Antibody substitutions against copper-exporting P-type ATPase A

The binder covers two helices and an adjoining loop on bacterial copper-exporting P-type ATPase A, a surface that mixes charged side chains with small nonpolar patches. All structures and effects described here come from models and have not been checked by experiment.

Target: MLKLKVEGMTCNHCVMAVKKALSRGPGVERAEVSLERGEALVEGNADPKALIQAVEAEGYRAEVLA

Starting antibody Fv: VH: QVQLQQSGAELAKPGASVNLSCKASGYTFTSYKMHWVKQRPGQGLEWIGYIYPGSGYTSYNQQFKDKATLTADKSSSTAYMQLSRLTYEDSSVYYCARQTRLSDPNEPGGLVWGTGTTVTVSS VL: DVLMTQIPLSLPVSLGDQASISCRSSQNLLDDDGINFLEWYLQKPGQSPKLLIYKGSNRASGVPDRFSGSGSGTDFTLKISRVEAEDLGVYYCFQDWHLPDTFGSGTKLEIK

Predicted structure:
Amino acid sequence: MLKLKVEGMTCNHCVMAVKKALSRGPGVERAEVSLERGEALVEGNADPKALIQAVEAEGYRAEVLA
Amino acid sequence: QVQLQQSGAELAKPGASVNLSCKASGYTFTSYKMHWVKQRPGQGLEWIGYIYPGSGYTSYNQQFKDKATLTADKSSSTAYMQLSRLTYEDSSVYYCARQTRLSDPNEPGGLVWGTGTTVTVSS
Amino acid sequence: DVLMTQIPLSLPVSLGDQASISCRSSQNLLDDDGINFLEWYLQKPGQSPKLLIYKGSNRASGVPDRFSGSGSGTDFTLKISRVEAEDLGVYYCFQDWHLPDTFGSGTKLEIK
């Protein structure tokens, strides 16, 4: 289970964009995104750096929380 | 008004490389993905990959990862695709296309296409 | 890779006819929030493709209401209620839910 902090999400459309970007990531089995917490939870065997880059390509900032 | 102006036709020999350009206007170049798509004569469309010019991040279709290299120049709002080790099968029209953002409440998640560049590989 | 199969490959019509084009995806395009990541494009002869429908059923800006998209998951349909000369060309469905992004095989809408 990987947790990401995601900055810049302000609406449910933002959540959809981040969730799509994460869900398409290699090795990702499931992604959940919280607008209120500004966080995403990712299940699977995915490279955290690739996930961060994919989220940032949607216009947001991301970092690993642990 | 979004406009994607692509460079002119290219004639190249097998084994050579070409660099195709796509100049963007009418939007913030660094904030949107730029896709590249191949269309062989009389055939359908193949997705090559995209670049996010804001960071330089790229995502490639596996079939094209050793053929195409995507770059972007922020200062000129221009995306580039280099095609290497050309063969006759690389003869096609190549499109750039800007992806709209899903996060935009009034914009679809679709593509806005450039004018296309014809590449002809001939001996 | 997700295979996008379009039927028919060629659709001859008279002006004013209704036209219907099918697109079937080899994998589900519906996310758990109810969004279908399926688009329709028209490529007129000698032109770049233009977006008609996004998210399965939503018309893009400036697209006439005679175009409608329907379907969900793996089966999608584009309908044109009254075909006009400007509608002729090749129609492609497109999915961007699964990598790599893939286009359908194309349906050529042509007169008679």

Numbering runs sequentially along each chain. Binder residues are marked VH or VL, and unmarked residues belong to the target. Each design is built on and compared with the template, the best design so far.

Design 1. Problem: What does VH Gln99Glu + VL Leu30Gln do? Solution: It is predicted to improve binding and becomes the template. VH residue 99 only grazes Lys20 before and after, and VL residue 30 has no stable contact. A negative charge near the lysine may help, but the contacts do not explain the gain.

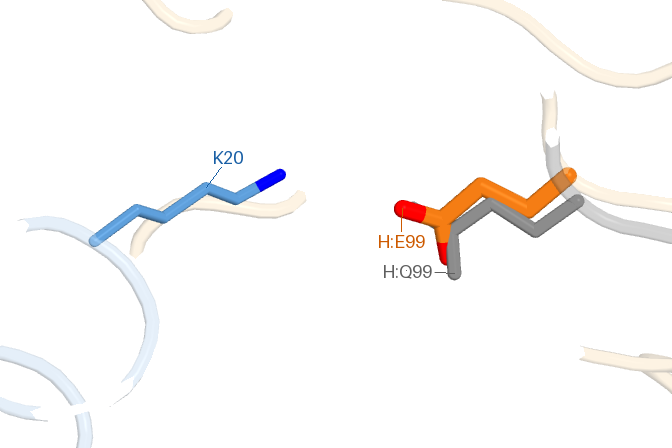
VH Gln99Glu beside Lys20, with the old side chain gray, the new one orange and the target blue. Dashes in these pictures mark polar contacts in a single prediction; the text follows the consensus of the predictions, so the two can differ.

Design 2. Problem: How does VH Leu102Phe + VL Asp101Gly fare? Solution: Predicted binding is much weaker, and no reliable pose emerges. In the template, VH Leu102 in CDR-H3 rests against Met16, Ala17 and Lys20, while VL Asp101 in CDR-L3 forms a salt bridge with Arg24. Crowding by the ring, loss of the charge pair, or both could be responsible.

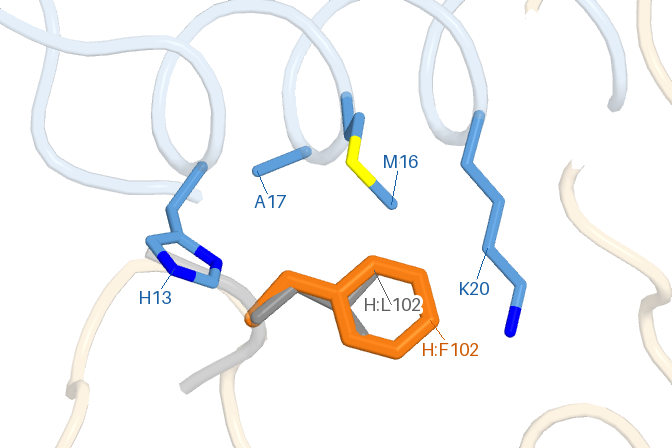
VH Leu102Phe with His13, Met16, Ala17 and Lys20.

Design 3. Problem: What follows from VH Lys33Ile + VH Glu107Ser? Solution: The pair is predicted to impair binding. VH residue 33 in CDR-H1 trades a salt bridge with Glu58 for nonpolar contact with Ala57, and VH Glu99 now lies near the like charge of Glu58. VH residue 107 has no lasting contact, so the lost positive charge is the likelier cause.

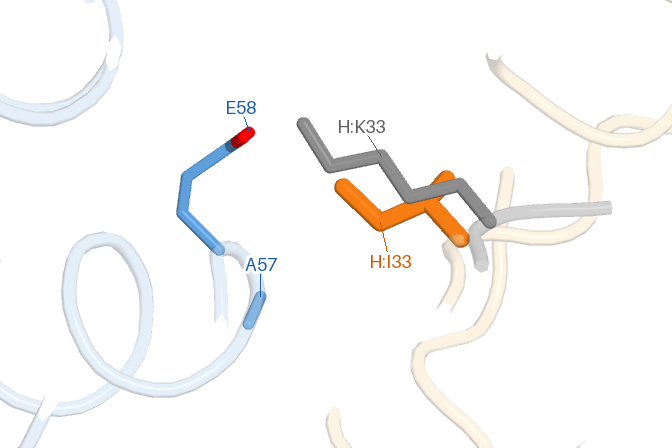
VH Lys33Ile with Ala57 and Glu58.

Design 4. Problem: What is the effect of VL Ile35Val + VL Asp96Lys? Solution: Predicted binding weakens sharply, with no dependable pose. In the template, VL Ile35 touches Met16, and VL Asp96 makes a salt bridge with Lys20 and a backbone hydrogen bond to Arg24. A lysine facing those two positive residues is probably repelled.

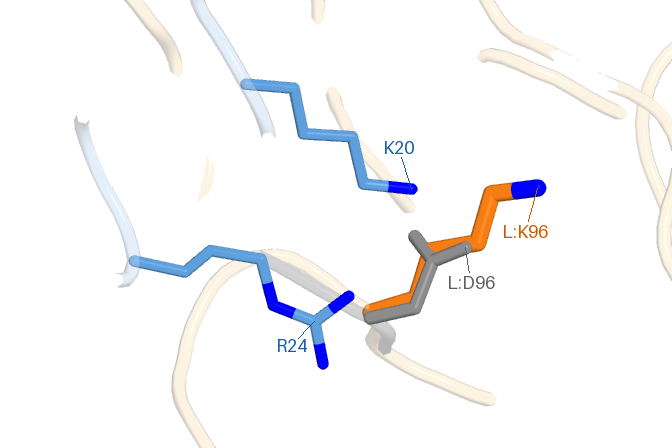
VL Asp96Lys, laid onto the template's pose, with Lys20 and Arg24.

Design 5. Problem: How does VH Tyr52Ile + VH Leu102Trp compare? Solution: It is predicted to impair binding severely. VH residue 52 in CDR-H2 still meets Ala57, and the tryptophan keeps the leucine's three partners, but neighboring VH Ser103 loses contact with Cys14. The bulky indole may displace the loop, although the missing tyrosine could also matter.

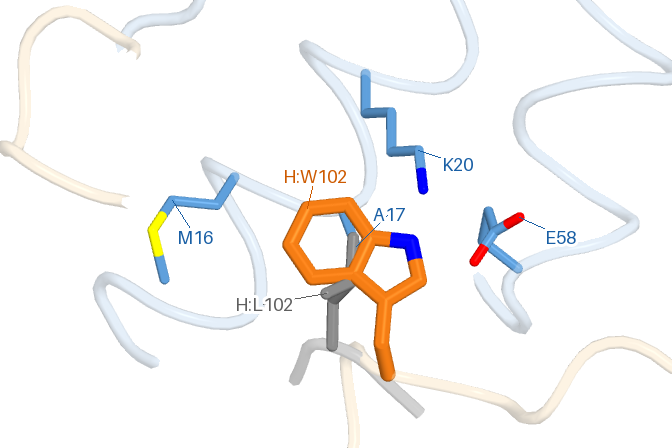
VH Leu102Trp with Met16, Ala17, Lys20 and Glu58.

Design 6. Problem: What comes of VL Asp31Ser + VL Ile35Val + VL Trp97Ser? Solution: Predicted binding is stronger, making this the template. VL residue 31 has no stable contact, and VL Val35 still reaches Met16, which further implicates the charge reversal in design 4. VL residue 97 gives up packing against Lys20 and Ser23 and only brushes Arg24, while VH Lys33 comes near that like-charged arginine. These contacts offer no clear reason for the gain.

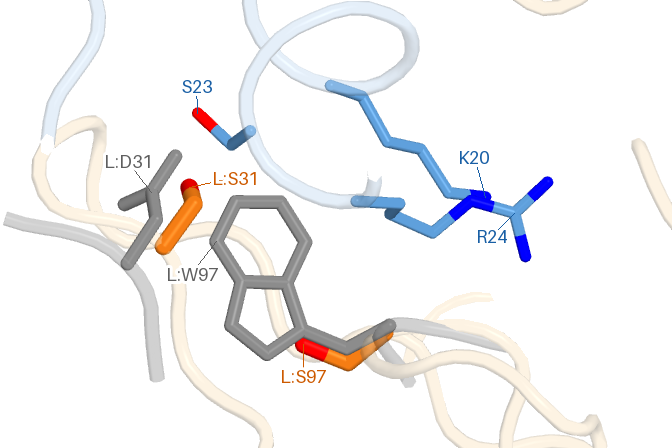
VL Trp97Ser and VL Asp31Ser with Lys20, Ser23 and Arg24.

Design 7. Problem: What happens with VH Pro105Phe + VL Ser97Trp? Solution: Predicted binding is weaker. The restored tryptophan lies against Lys20, VL Phe37 gains contact with Met16, and VL Asp96 adds a backbone hydrogen bond to Lys20. However, VH residue 105 no longer touches His13. Proline may help shape CDR-H3, though either substitution could account for the loss.

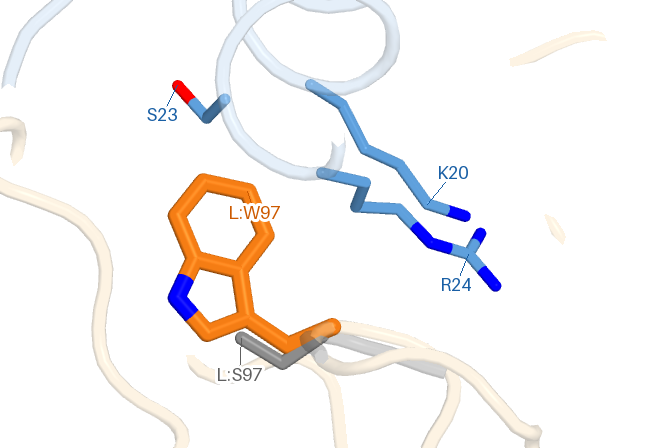
VL Ser97Trp with Lys20, Ser23 and Arg24.

Design 8. Problem: How does the interface respond to VH Lys33Asn + VH Leu102Ala? Solution: The combination is predicted to impair binding. The pose shifts: VH Asn33 hydrogen bonds to Gln53 instead of pairing with Glu58, and VH Ala102 leaves the leucine's patch for Glu58 and Tyr60. CDR-H2 gains contacts, but VH Arg101, VH Ser103 and VH Pro105 lose theirs with the Glu58 backbone, Tyr60 and His13, respectively. The original pair probably helps hold the binder in place.

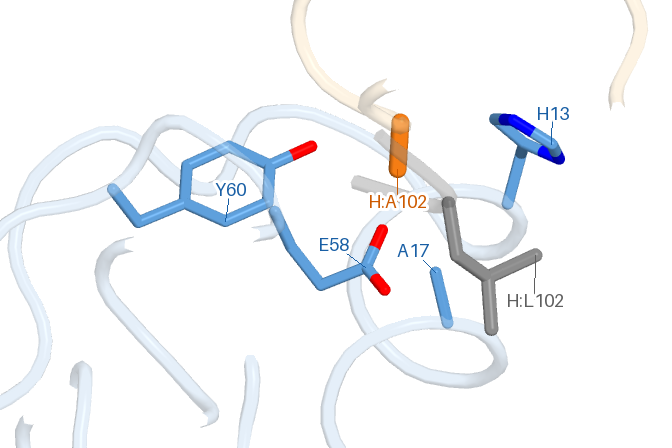
VH Leu102Ala with His13, Ala17, Glu58 and Tyr60, the old binder laid onto the new pose.

Design 9. Problem: Where does VH Tyr52Val + VH Ser103Phe + VH Pro105Ile lead? Solution: Predicted binding is far weaker, and the pose is uncertain. The original residues meet Ala57, Tyr60 and His13, respectively. Phenylalanine is bulky and cannot reproduce the serine's side-chain hydrogen bonding, but the three effects cannot be separated.

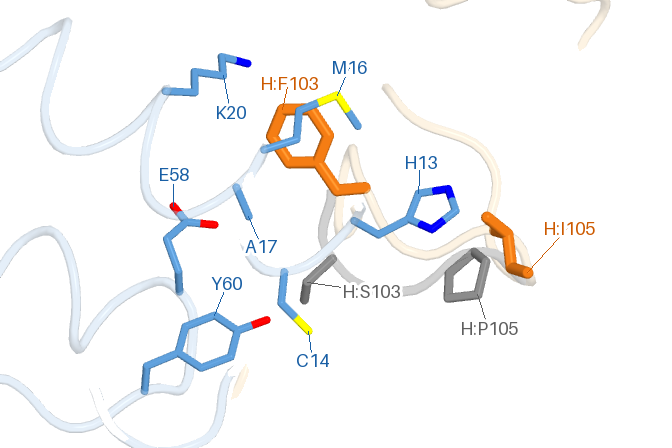
VH Ser103Phe and VH Pro105Ile, laid onto the template's pose, near His13, Cys14, Glu58 and Tyr60.

Design 10. Problem: What does VH Leu102Phe + VL Phe37Leu do? Solution: This exchange is predicted to impair binding greatly, leaving no credible pose. Both original residues lie against Lys20, whose long carbon stem offers a nonpolar surface. Swapping them preserves overall composition, which suggests that shape at each site matters.

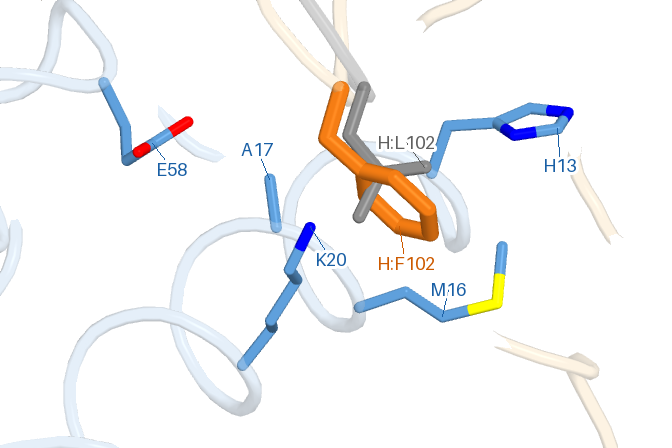
VH Leu102Phe with His13, Met16, Ala17, Lys20 and Glu58.

Design 11. Problem: What results from VH Tyr52Phe + VH Leu111Ser? Solution: Predicted binding is much weaker, again without a trustworthy pose. VH Tyr52, which touches Ala57, loses only its hydroxyl, and VH Leu111 has no stable target contact. The contacts leave the loss unexplained, although the leucine may support CDR-H3 from within.

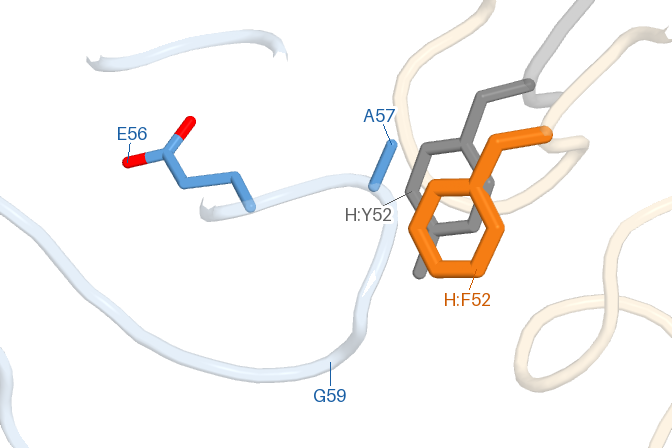
VH Tyr52Phe with Glu56, Ala57 and Gly59.

Design 12. Problem: How does VH Ser59Ile + VH Gly109Tyr fare? Solution: It is predicted to improve binding and becomes the template. VH Tyr109 hydrogen bonds to Lys20, where glycine made no contact, and VL Asp96 gains a backbone hydrogen bond to the same lysine. These bonds plausibly outweigh a lost salt bridge between VL Asp32 and Lys19 and the approach of VH Glu99 to Glu58. VH residue 59 stays off the target, though an indirect contribution is possible.

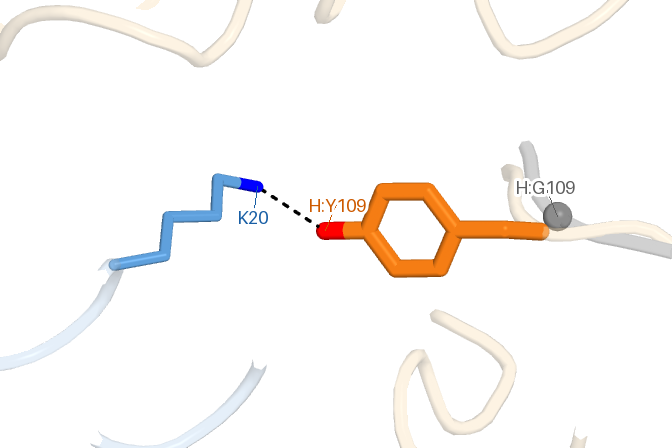
VH Gly109Tyr with Lys20.

Design 13. Problem: What follows from VH Ile59Ser + VH Glu99Gln + VH Thr100Val? Solution: Predicted binding is weaker, even though VH residue 99 no longer puts a negative charge near Glu58. None of the new residues holds a target contact. Two substitutions undo earlier ones, so loop support or longer-range charge effects may be involved.

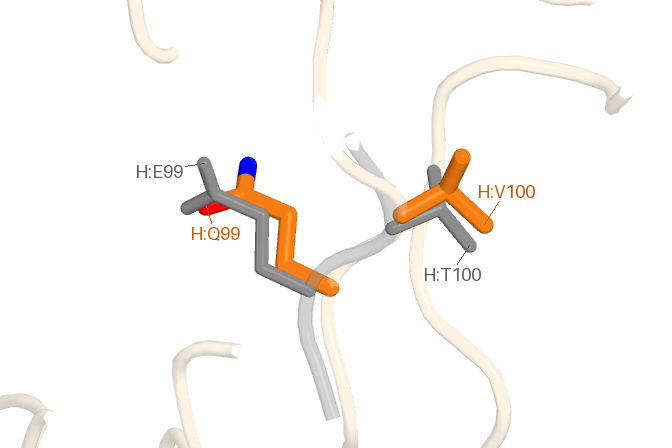
VH Glu99Gln and VH Thr100Val, with no target residue close enough to draw.

Design 14. Problem: What is the effect of VH Tyr52Thr + VH Tyr57Ser? Solution: Together they are predicted to impair binding. VH Thr52 keeps Ala57 but loses Glu56, and VH Ser57 scarcely reaches Gln53, where tyrosine packed. The short side chains probably cover this helix less well.

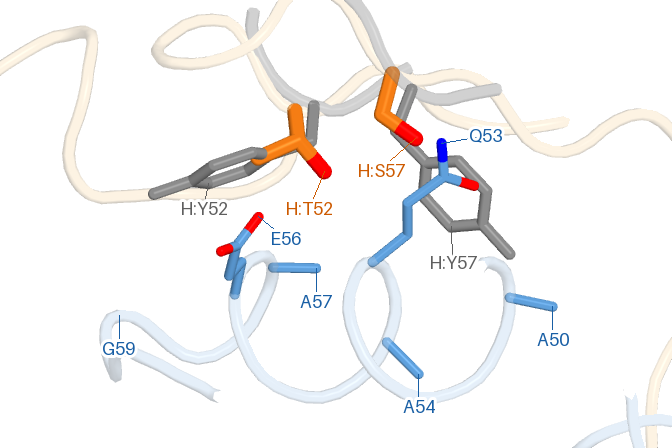
VH Tyr52Thr and VH Tyr57Ser near Gln53, Glu56 and Ala57.

Design 15. Problem: How does VH Tyr57Asn + VL Ser97Ala compare? Solution: Predicted binding weakens. VH Asn57 still meets Gln53, and VL Ala97 skims Arg24 as serine did. The contacts do not reveal why, but a small polar residue at VH 57 may bury less surface.

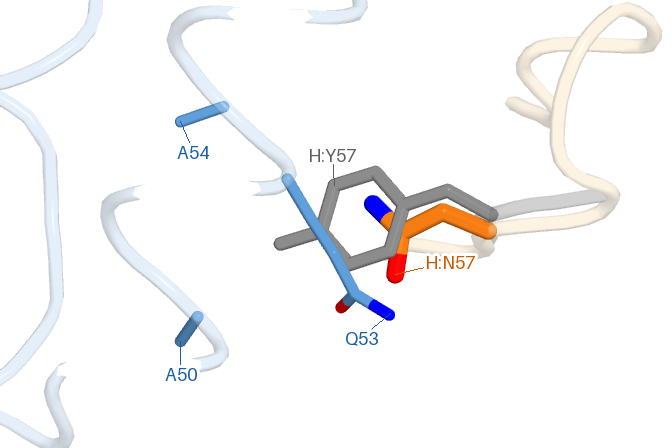
VH Tyr57Asn with Ala50, Gln53 and Ala54.

Design 16. Problem: What comes of VH Tyr57Leu + VL Ser97Tyr? Solution: Predicted binding is about the same, and the template stays. VH Leu57 keeps the Gln53 contact, while VL Tyr97 settles against Lys20 instead of brushing Arg24. Leucine may supply enough nonpolar bulk to replace the ring, or the two effects may cancel.

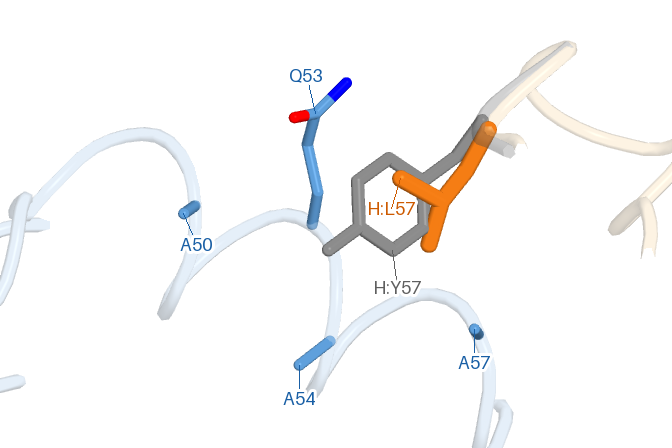
VH Tyr57Leu with Ala50, Gln53, Ala54 and Ala57.

Design 17. Problem: What happens with VH Tyr50Trp + VL Leu99Gln? Solution: Predicted binding is essentially unchanged, so the template is kept. VH residue 50 goes from grazing Arg24 to packing against Ala57, and VH Ser55 gains a hydrogen bond to Gln53. VL residue 99 loosens its hold on Arg24, only skimming it and Pro26. The gains and loss may balance.

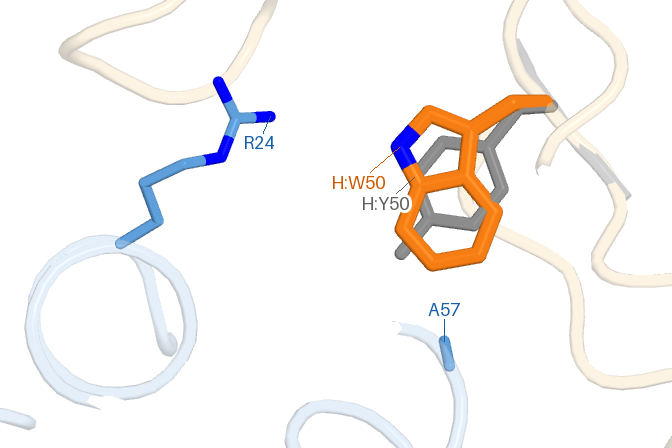
VH Tyr50Trp with Arg24 and Ala57.

Design 18. Problem: What does VH Leu102Val + VL Ser97Trp do? Solution: It is predicted to impair binding severely. VH Val102 keeps Ala17 but loses Met16 and Lys20, VH Ser103 loses Cys14, and VL Trp97 again lies against Lys20. The tryptophan accompanied a milder loss in design 7, so the shorter valine probably contributes.

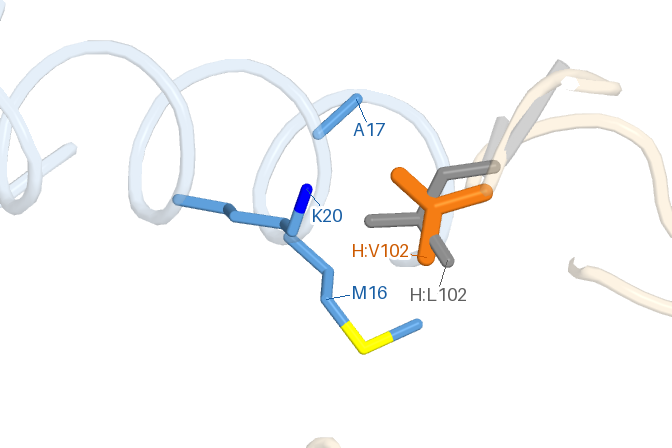
VH Leu102Val with Met16, Ala17 and Lys20.

Design 12 is the best overall, with a confidently modelled interface and much stronger predicted binding than the start. It carries VH Ser59Ile + Gln99Glu + Gly109Tyr and VL Leu30Gln + Asp31Ser + Ile35Val + Trp97Ser.

Final sequence: VH: QVQLQQSGAELAKPGASVNLSCKASGYTFTSYKMHWVKQRPGQGLEWIGYIYPGSGYTIYNQQFKDKATLTADKSSSTAYMQLSRLTYEDSSVYYCARETRLSDPNEPYGLVWGTGTTVTVSS VL: DVLMTQIPLSLPVSLGDQASISCRSSQNLQSDDGVNFLEWYLQKPGQSPKLLIYKGSNRASGVPDRFSGSGSGTDFTLKISRVEAEDLGVYYCFQDSHLPDTFGSGTKLEIK

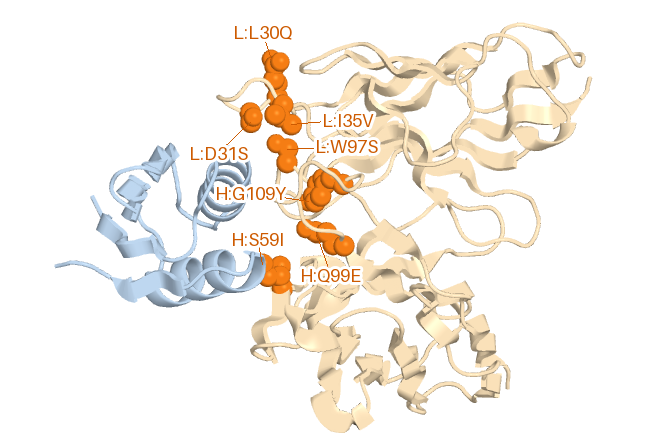
The final complex, with the target pale blue, the binder pale orange and side chains that differ from the start as orange spheres.

What does this target want? Since substitutions come in groups, each preference is an inference. The predictions favor leucine at VH 102, against Met16, Ala17 and Lys20; every design with a larger or smaller residue there fares worse. They favor surrounding Lys20 with VL Phe37, acidic VL Asp96 and hydrogen-bonding VH Tyr109. Complementary charges complete the pattern: VL Asp33 with Lys19, VL Asp101 with Arg24, and VH Lys33 with Glu58.

Around this center, the predictions favor small, polar VH Ser103 at Tyr60, VH Pro105 at His13, VH Tyr52 over Glu56 and Ala57, and tyrosine or perhaps leucine at VH 57 against Gln53. They argue against a positive charge at VL 96, removing the charge at VH 33, shrinking both CDR-H2 tyrosines, and probably tryptophan at VL 97.